# An antibody interface with a RelE/ParE family toxin

The target was a type II toxin-antitoxin system RelE/ParE family toxin from Aliihoeflea.

Target sequence: MELDIFVAPAARDDLDNAARYLAQRNPQAAISLFQQFDHLVDLIRARPFMGPAVASIKFIDMRKATMPPYVVYYRVTESAIEIARILHHARESERQKL

Starting antibody Fv, with heavy and light chains each numbered sequentially: VH: QVQLLESGGGLVQPGRSLRLSCAASGFDIDNYYMHWVRQPPGKGLEWVSGSEGEYLDKVYADSVKGRFTISRDSAKNSLHLQMNSLRVEDTALYYCAKNGTQDPGIIVPGLGMDIWGQGTMVTVSS VL: AIRMTQSPSSLSASVGDRVTITCRASQSIDMELNWYQQKPGKAPNLLIYAADELHSGVPSRFSGSGSGTDFTLTISSLQPEDFATYYCQQSDVLLLTFGGGTKVEIK

The two are predicted to dock like this:
């Protein structure tokens, strides 16, 4: 059964901020980011558990999939897939120290 | 030709260190999840460590955490394992493995380890 | 860590036999299970990923089934080159874990 995808407000902000950063350097790079994200979402929709479960003080019941330089964090519930955060890998490294 | 070639194994005393190398050819390691897997003589496979990439998440089996460090050298297209404070139970054939993917540039440790090296032997003995 | 239990630990079979190897996970891993074949003195080879997907180049006599906690690798008609040790491995949770292996020997 295919689950509904929801992009949490924090993840939407993460994606918009990443896109703005890239657009200052190259507008095409921002477009490519959205295209790659849409593709990753399609992969997760088809195979929700493709990203492994991770344990973190900050990301309980979370899975991750990486589209460099970003890490996408998401949850799978009975009814939905929630994209929770989209973090640059340098920030992801800092969070793992916790 | 897609290949992985491990090196750096040897005979060492307990408490010493070794650094393993894995040279990759035919693909860019920065696009794939990479693994170290070991096999003690006559025993089964044990996952040791995994890496999404340089400066990305690195994961270790509990038995090696704090003693082993996985790393990459993008310029040499190589994966490494620094093994400190070696113990007799670390004696094994160490394999390097590339994770498969349905889409290069999407990095997850699923879909199985589709390319393996031949392994490099580490013997920890007094 | 998720414990993976394979059974049997070894078996003897004849060429042409149907062989079934099972793998049980200590908690649900959905479909996130891989199967490997290892011949003596050689590195493992991937056979099956995502519980039931045949890796490229693997003969169709190999098949995988199961979900949740119970998984099966089947060889429909054993060939001489299939005498090897078989391992399951879960990818649902970091840390990744292998089963203990099942050695298939000639009878």
């Amino acid at each position: 059964m295919e689950l509904d995808i929801f992009v949490a407000p924090a993840a939407r902000d993460d994606l918009d901020n990443a896109a703005r950063y890239l657009a200052q350097r190259n507008p095409q790079a921002a477009i490519s980011l959205f295209q790659q994200f849409d593709h990753l979402v399609d992969l997760i929709r088809a195979r929700p558990f493709m990203g492994p479960a991770v344990a973190s003080i900050k990301f309980i019941d979370m899975r991750k999939a990486t589209m460099p330089p970003y890490v996408v964090y998401y949850r799978v519930t009975e009814s939905a897939i929630e994209i929770a955060r989209i973090l640059h890998h340098a920030r992801e490294s800092e969070r793992q120290k916790l | 030709q897609v290949q992985l070639l491990e090196s750096g194994g040897g005979l060492v005393q307990p408490g010493r260190s070794l650094r393993l190398s894995c040279a990759a050819s035919g693909f860019d390691i920065d696009n794939y999840y990479m693994h170290w897997v070991r096999q003690p003589p006559g025993k089964g496979l044990e996952w040791v460590s995994g890496s999404e990439g340089e400066y990305l998440d690195k994961v270790y089996a509990d038995s090696v955490k704090g003693r082993f460090t996985i790393s990459r050298d993008s310029a040499k297209n190589s994966l490494h394992l620094q093994m400190n404070s070696l113990r007799v139970e670390d004696t094994a054939l160490y394999y390097c493995a590339k994770n498969g993917t349905q889409d290069p540039g999407i990095i997850v440790p699923g879909l199985g380890m589709d390319i393996w090296g031949q392994g490099t032997m580490v013997t920890v003995s007094s | 860590a998720i414990r993976m239990t394979q059974s049997p630990s070894s078996l003897s079979a004849s060429v042409g036999d149907r062989v079934t190897i099972t793998c049980r996970a200590s908690q649900s891993i959905d479909m996130e299970l891989n199967w490997y074949q290892q011949k003596p003195g050689k590195a493992p080879n991937l056979l099956i990923y995502a519980a039931d997907e045949l890796h490229s180049g693997v003969p169709s006599r190999f098949s995988g089934s199961g979900s949740g906690t119970d998984f099966t690798l089947t060889i429909s008609s054993l060939q001489p080159e299939d005498f090897a040790t078989y391992y399951c491995q879960q990818s649902d949770v970091l840390l990744l874990t292998f089963g203990g292996g099942t050695k298939v020997e000639i009878k």

All structures and effects on binding were computed, and none was tested experimentally.

## Light CDR3 and heavy CDR3

The first trial, light Leu94Glu, replaced a leucine resting against target Pro52. The substitution was predicted to benefit binding, and the variant became the current lead. Glutamate kept that contact, reached target Val54, hydrogen-bonded with the backbone of target Ala53 and Ala55, and formed a salt bridge with target Lys64. Its carboxylate probably engaged polar partners that leucine could not.

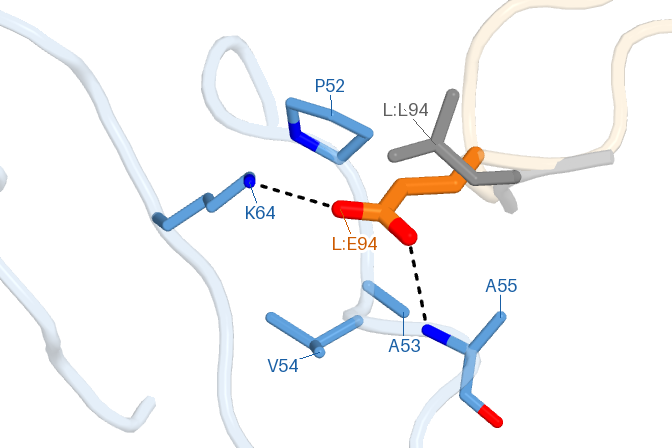
Light Leu94Glu (old side chain gray, new orange) beside target Pro52, Ala55 and Lys64 (blue). In every panel, a dashed line is a polar contact in that particular model; the text counts only contacts that most of the models share.

Heavy Gly110Leu altered a glycine whose backbone hydrogen-bonded to target Arg47. Predicted binding strength was far lower than for the current lead. Leucine lay against target Arg47 and Met50, but the hydrogen bond disappeared, as did one between heavy Gly105 and target Gln36. The added bulk may have distorted the loop.

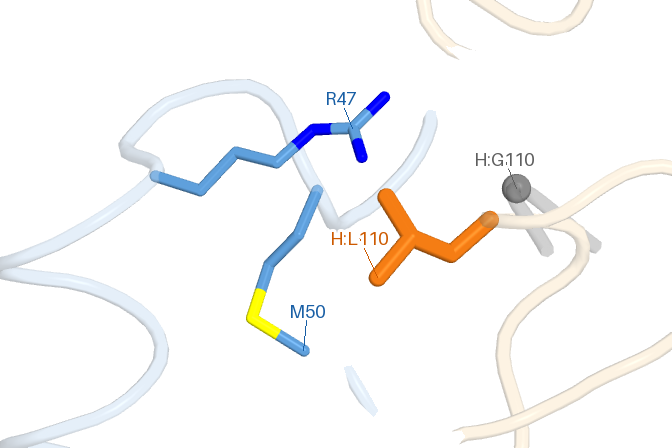
Heavy Gly110Leu beside target Arg47 and Met50.

Heavy Ile106Ser changed a residue nestled against target Leu40, Leu43 and Met67. The variant was predicted to perform far worse than the current lead. No reliable binding geometry emerged, but a small, polar serine presumably could not cover this hydrophobic patch.

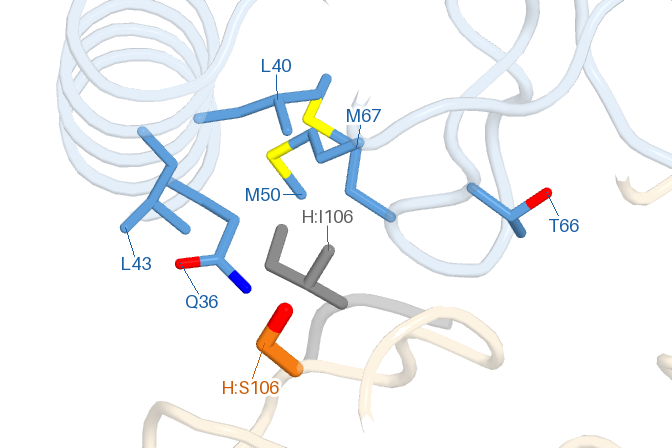
Heavy Ile106Ser, overlaid on the earlier pose, with target Leu40, Leu43 and Met67.

Heavy Gly105His added a side chain where the backbone bonded to target Gln36. The modelled interface became neither stronger nor weaker, so glycine stayed. Histidine traded the hydrogen bond for packing against the same glutamine, apparently an even exchange.

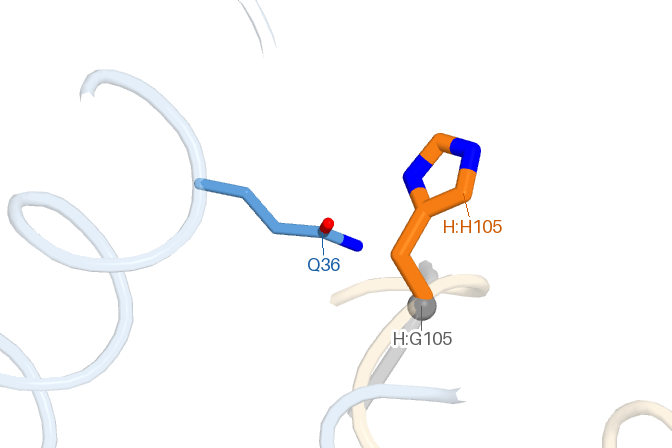
Heavy Gly105His beside target Gln36.

## Heavy CDR2

Heavy Asp57Phe removed a carboxylate that paired with target Lys64 but also sat near the like charge of target Glu92. For predicted binding it was inconsequential, and it was not kept. The ring lay against target Lys64 and Arg95, while heavy Ile107 lost its packing with target Thr66. New packing and relief from repulsion may have offset the losses.

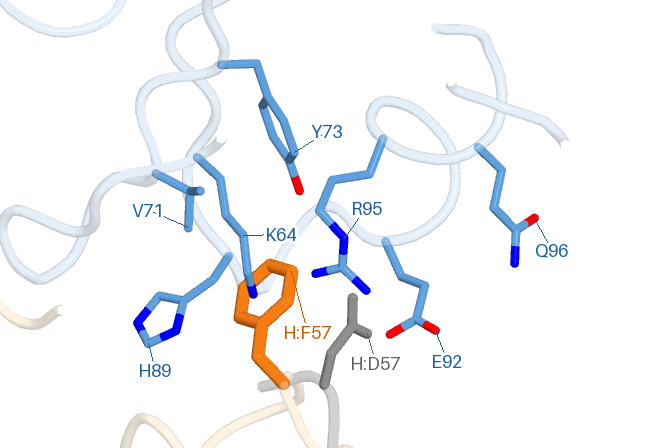
Heavy Asp57Phe with target Lys64, Glu92 and Arg95.

The next trial combined heavy Tyr55Gly and Lys58Thr. The tyrosine had only grazed target His89, and the lysine had no consistent partner. Computed binding strength was higher than for the current lead, and both were carried forward. The backbone of heavy Gly55 hydrogen-bonded to target His89, heavy Leu56 gained contact with target Pro68, and heavy Thr58 remained unengaged. Removing the ring may have let the loop settle closer, although neither substitution was tested alone.

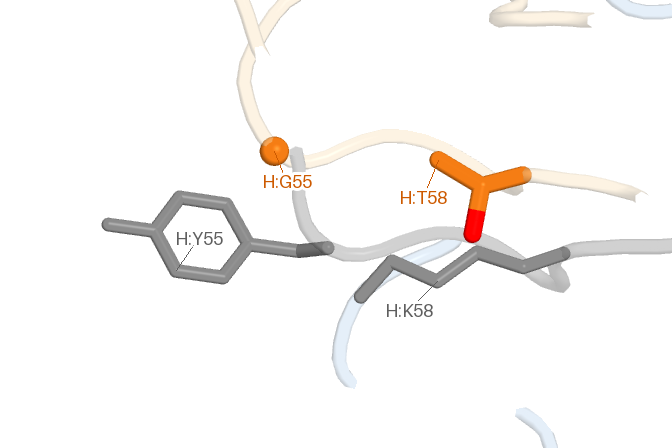
Heavy Tyr55Gly and Lys58Thr, with no target residue near enough to draw.

## Along heavy CDR3

Heavy Pro109Gly replaced a proline seated against target Pro52. In the prediction, the variant performed far worse than the current lead. Glycine only brushed target Met50 and Pro52, and both newly gained heavy CDR2 contacts vanished. Proline probably supplied rigidity as well as a nonpolar surface.

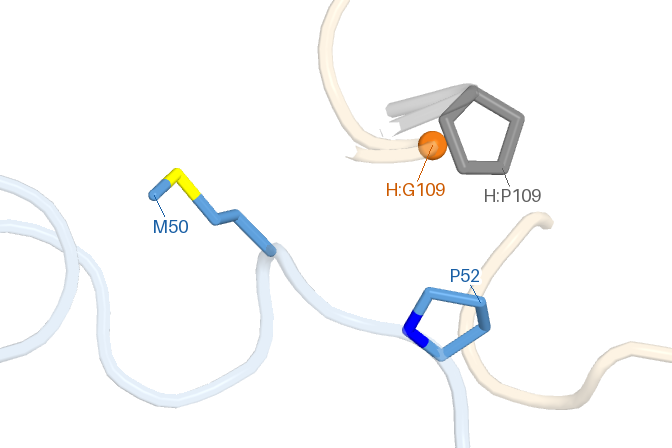
Heavy Pro109Gly beside target Met50 and Pro52.

Heavy Gly105His was then tried on the updated lead, where glycine still bonded to target Gln36. Again the modelled interface was about as strong as before, and glycine stayed. Histidine made only glancing contacts with target Gln36, Thr66, Met67 and Pro68, suggesting that the hydrogen bond was dispensable.

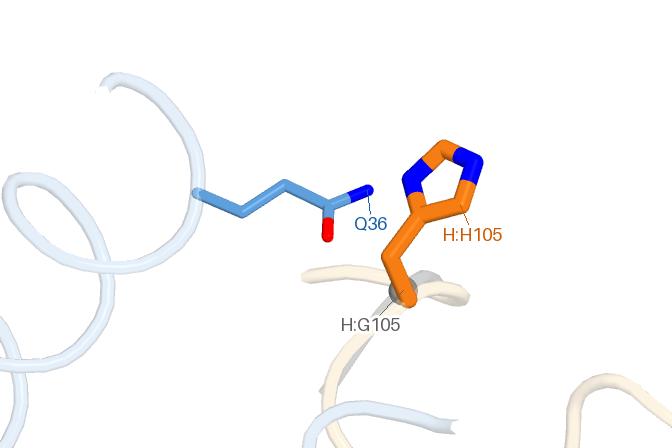
Heavy Gly105His near target Gln36.

Heavy Asp103Thr changed a residue that touched and hydrogen-bonded to target His39. It made little difference to predicted binding and was set aside. Threonine preserved both interactions, although heavy Gly105 lost its bond to target Gln36. A neutral hydrogen-bonding group apparently served as well as a charged one.

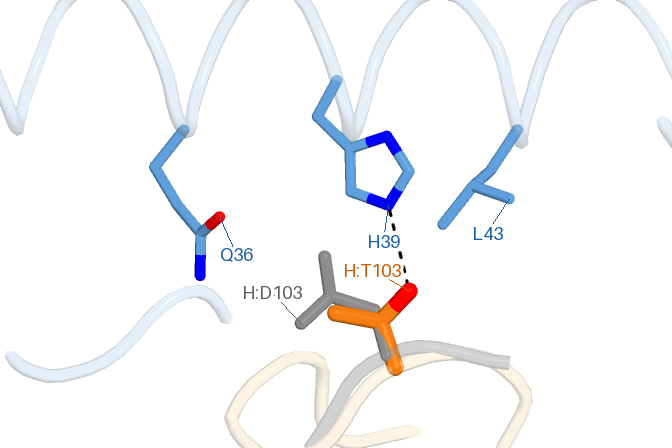
Heavy Asp103Thr with target Gln36, His39 and Leu43.

Heavy Leu111His replaced a leucine that by now only skimmed target Arg47. Predicted binding strength rose above that of the current lead, and histidine was adopted. It touched the arginine just as lightly, so the contacts did not explain the gain.

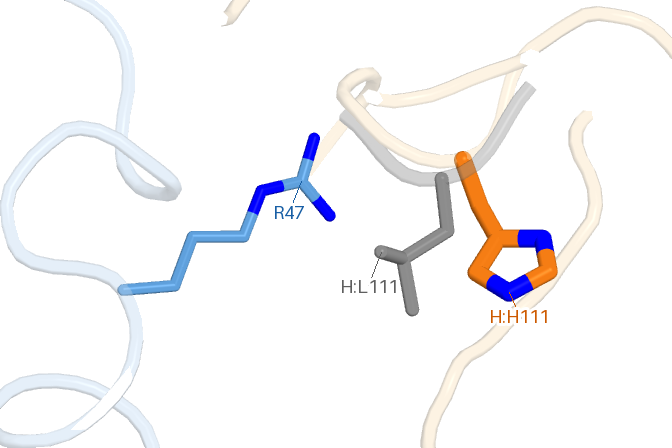
Heavy Leu111His beside target Arg47.

## Heavy CDR2 and CDR3 together

Heavy Gly55Ser, Leu56Ala and Gly105Ser came as one trial. The original residues had, respectively, grazed target His89, leaned on target Pro68 and His89, and bonded to target Gln36. The variant was computed to perform far worse than the current lead and could not be placed reliably on the target. Replacing two glycines may have restricted the loops, but that could not be separated from shortening the leucine.

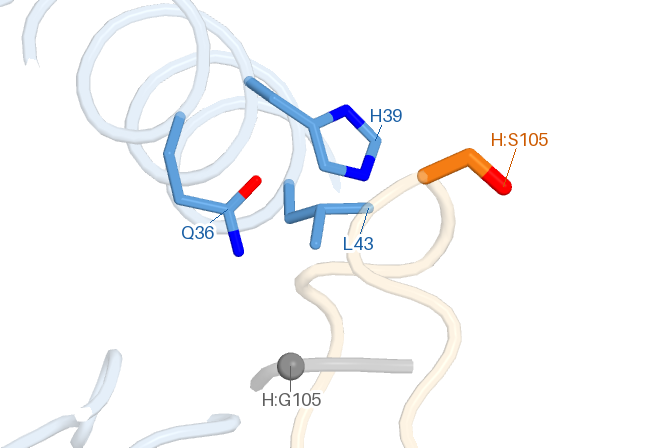
Heavy Gly105Ser, overlaid on the earlier pose, with target Gln36, His39 and Leu43.

## The light-chain loops

Light Val93Thr introduced a hydroxyl where valine met target Ala53. The modelled interface neither strengthened nor weakened, and valine stayed. Threonine touched target Pro52 and Ala53 only faintly, and its similar branched shape probably made it easy to accommodate.

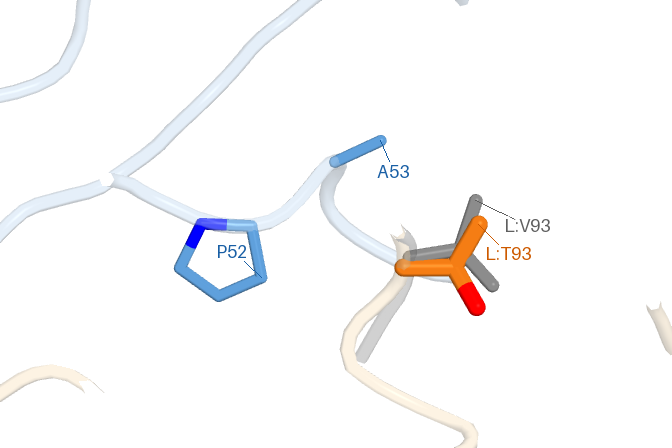
Light Val93Thr beside target Pro52 and Ala53.

Light Asp30Ala, Ala50Leu and Leu95Thr were tried together. The aspartate had rested on target Phe49, the alanine had brushed target Arg47, and the leucine had no lasting contact. The combination was predicted to harm binding. Light Ala30 still met target Phe49, light Leu50 pressed against target Arg47, and light Thr95 grazed target Ala55. These contacts neither explained the decline nor singled out a substitution.

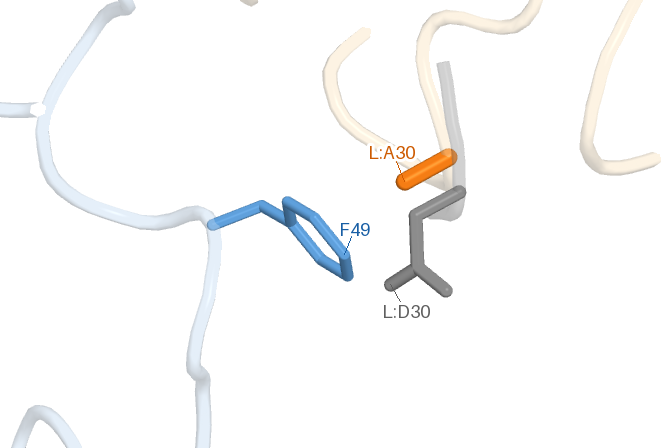
Light Asp30Ala beside target Phe49.

Light Asp30Tyr changed that same neighbor of target Phe49 on its own. Computed binding strength was level with the current lead, which was retained. Tyrosine also lay against the phenylalanine, while heavy Ile106 lost contact with target Met67. An aromatic partner seemed to offer no net advantage here.

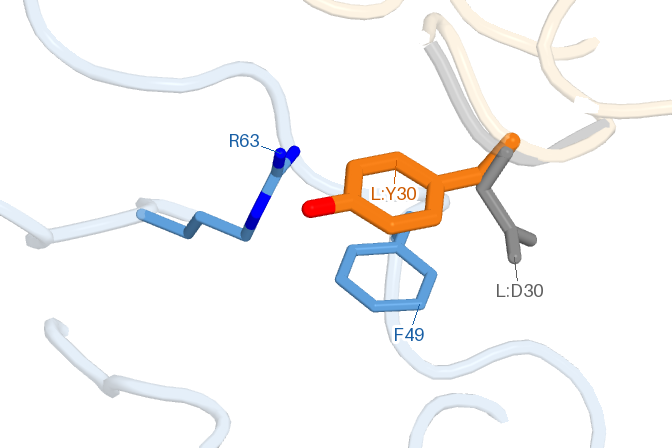
Light Asp30Tyr with target Phe49 and Arg63.

## Loops of both chains

Heavy Gly55Asn altered a glycine then in marginal contact with target His89. The variant was predicted to perform on par with the current lead and was not kept. Its backbone hydrogen-bonded to that histidine, suggesting that the position did not strictly require glycine.

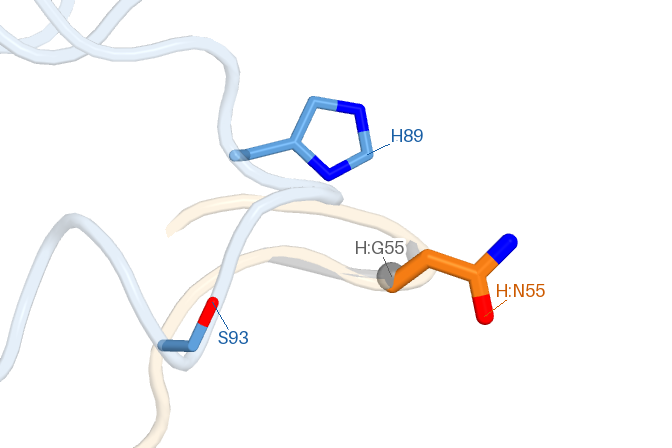
Heavy Gly55Asn with target His89 and Ser93.

Heavy Ile106Glu was combined with light Asp30Ile and Glu32Trp. The isoleucine had contacted target Gln36, Leu40, Leu43 and Met67. Both light residues had touched target Phe49, and light Glu32 had formed a salt bridge with target Arg47. The interface was predicted to become far weaker, and no dependable pose was found. Placing a charge in a hydrophobic patch and removing a salt bridge were both plausible causes.

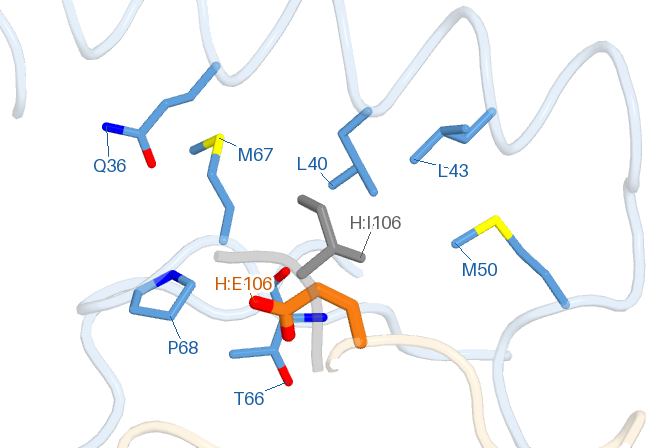
Heavy Ile106Glu with target Leu40, Leu43 and Met67.

Heavy Leu56Gly was combined with light Asp92Tyr and Val93Thr. The leucine had leaned on target Pro68 and His89, and the valine on target Ala53. The aspartate had made a salt bridge with target Arg63 and backbone hydrogen bonds to target Ala53 and Arg63. For predicted binding the combination was beneficial, and all three were kept.

Light Tyr92 preserved the backbone bonds, packed against target Phe49 and Arg63, and replaced the salt bridge with a hydrogen bond. Light Thr93 still met target Ala53, while heavy Gly56 scarcely reached target His89. Heavy Glu52 gained packing with target Lys64 but lost its bond to target Thr66. The tyrosine's broad ring was a plausible source of the gain, since light Val93Thr alone had been neutral, but its effect was not separated from heavy Leu56Gly.

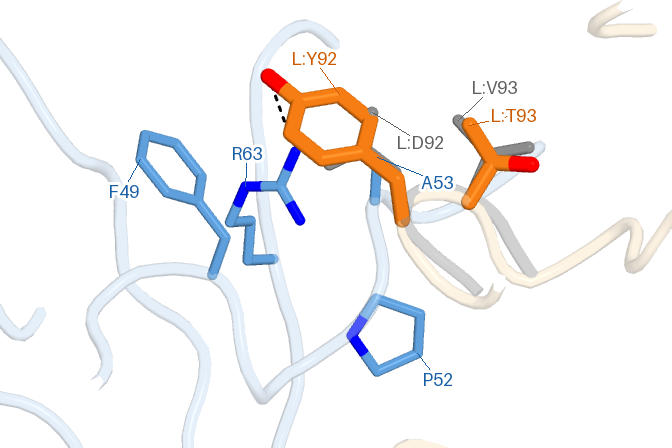
Light Asp92Tyr and Val93Thr with target Phe49, Pro52, Ala53 and Arg63.

## The whole interface

That variant was the best overall, with a confidently modelled interface and far better predicted binding than the start. It carried heavy Tyr55Gly, Leu56Gly, Lys58Thr and Leu111His, plus light Asp92Tyr, Val93Thr and Leu94Glu.

Final sequence: VH: QVQLLESGGGLVQPGRSLRLSCAASGFDIDNYYMHWVRQPPGKGLEWVSGSEGEGGDTVYADSVKGRFTISRDSAKNSLHLQMNSLRVEDTALYYCAKNGTQDPGIIVPGHGMDIWGQGTMVTVSS VL: AIRMTQSPSSLSASVGDRVTITCRASQSIDMELNWYQQKPGKAPNLLIYAADELHSGVPSRFSGSGSGTDFTLTISSLQPEDFATYYCQQSYTELLTFGGGTKVEIK

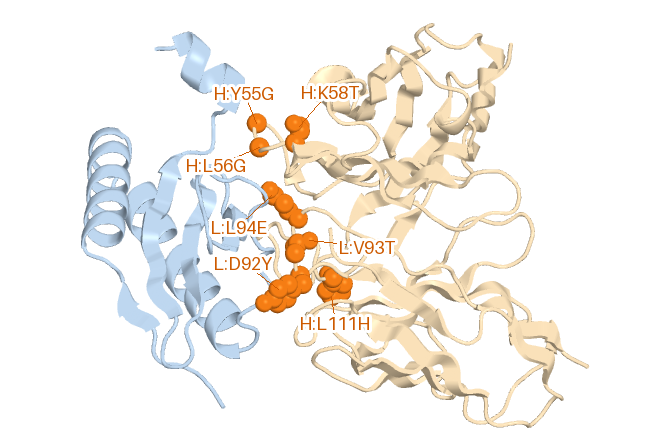
The final complex, with the target pale blue, the binder pale orange and changed side chains as orange spheres.

The predictions favored a hydrophobic, well-shaped heavy CDR3: heavy Ile106 against target Leu40, Leu43 and Met67, heavy Pro109 against target Pro52, and glycine at heavy 110. Heavy Ile107 and Val108, never varied, added nonpolar packing. Around this core, the models placed acids opposite basic residues, with light Glu94 and heavy Glu52 and Asp57 at target Lys64, and light Glu32 at target Arg47. Tyrosine at light 92 and smaller heavy CDR2 side chains were favored within particular combinations, and histidine at heavy 111 for no evident reason.

Heavy 55, 57, 103 and 105 and light 30 and 93 tolerated the single substitutions tried. The predictions argued against a polar residue at heavy 106, added flexibility at heavy 109 and bulk at heavy 110.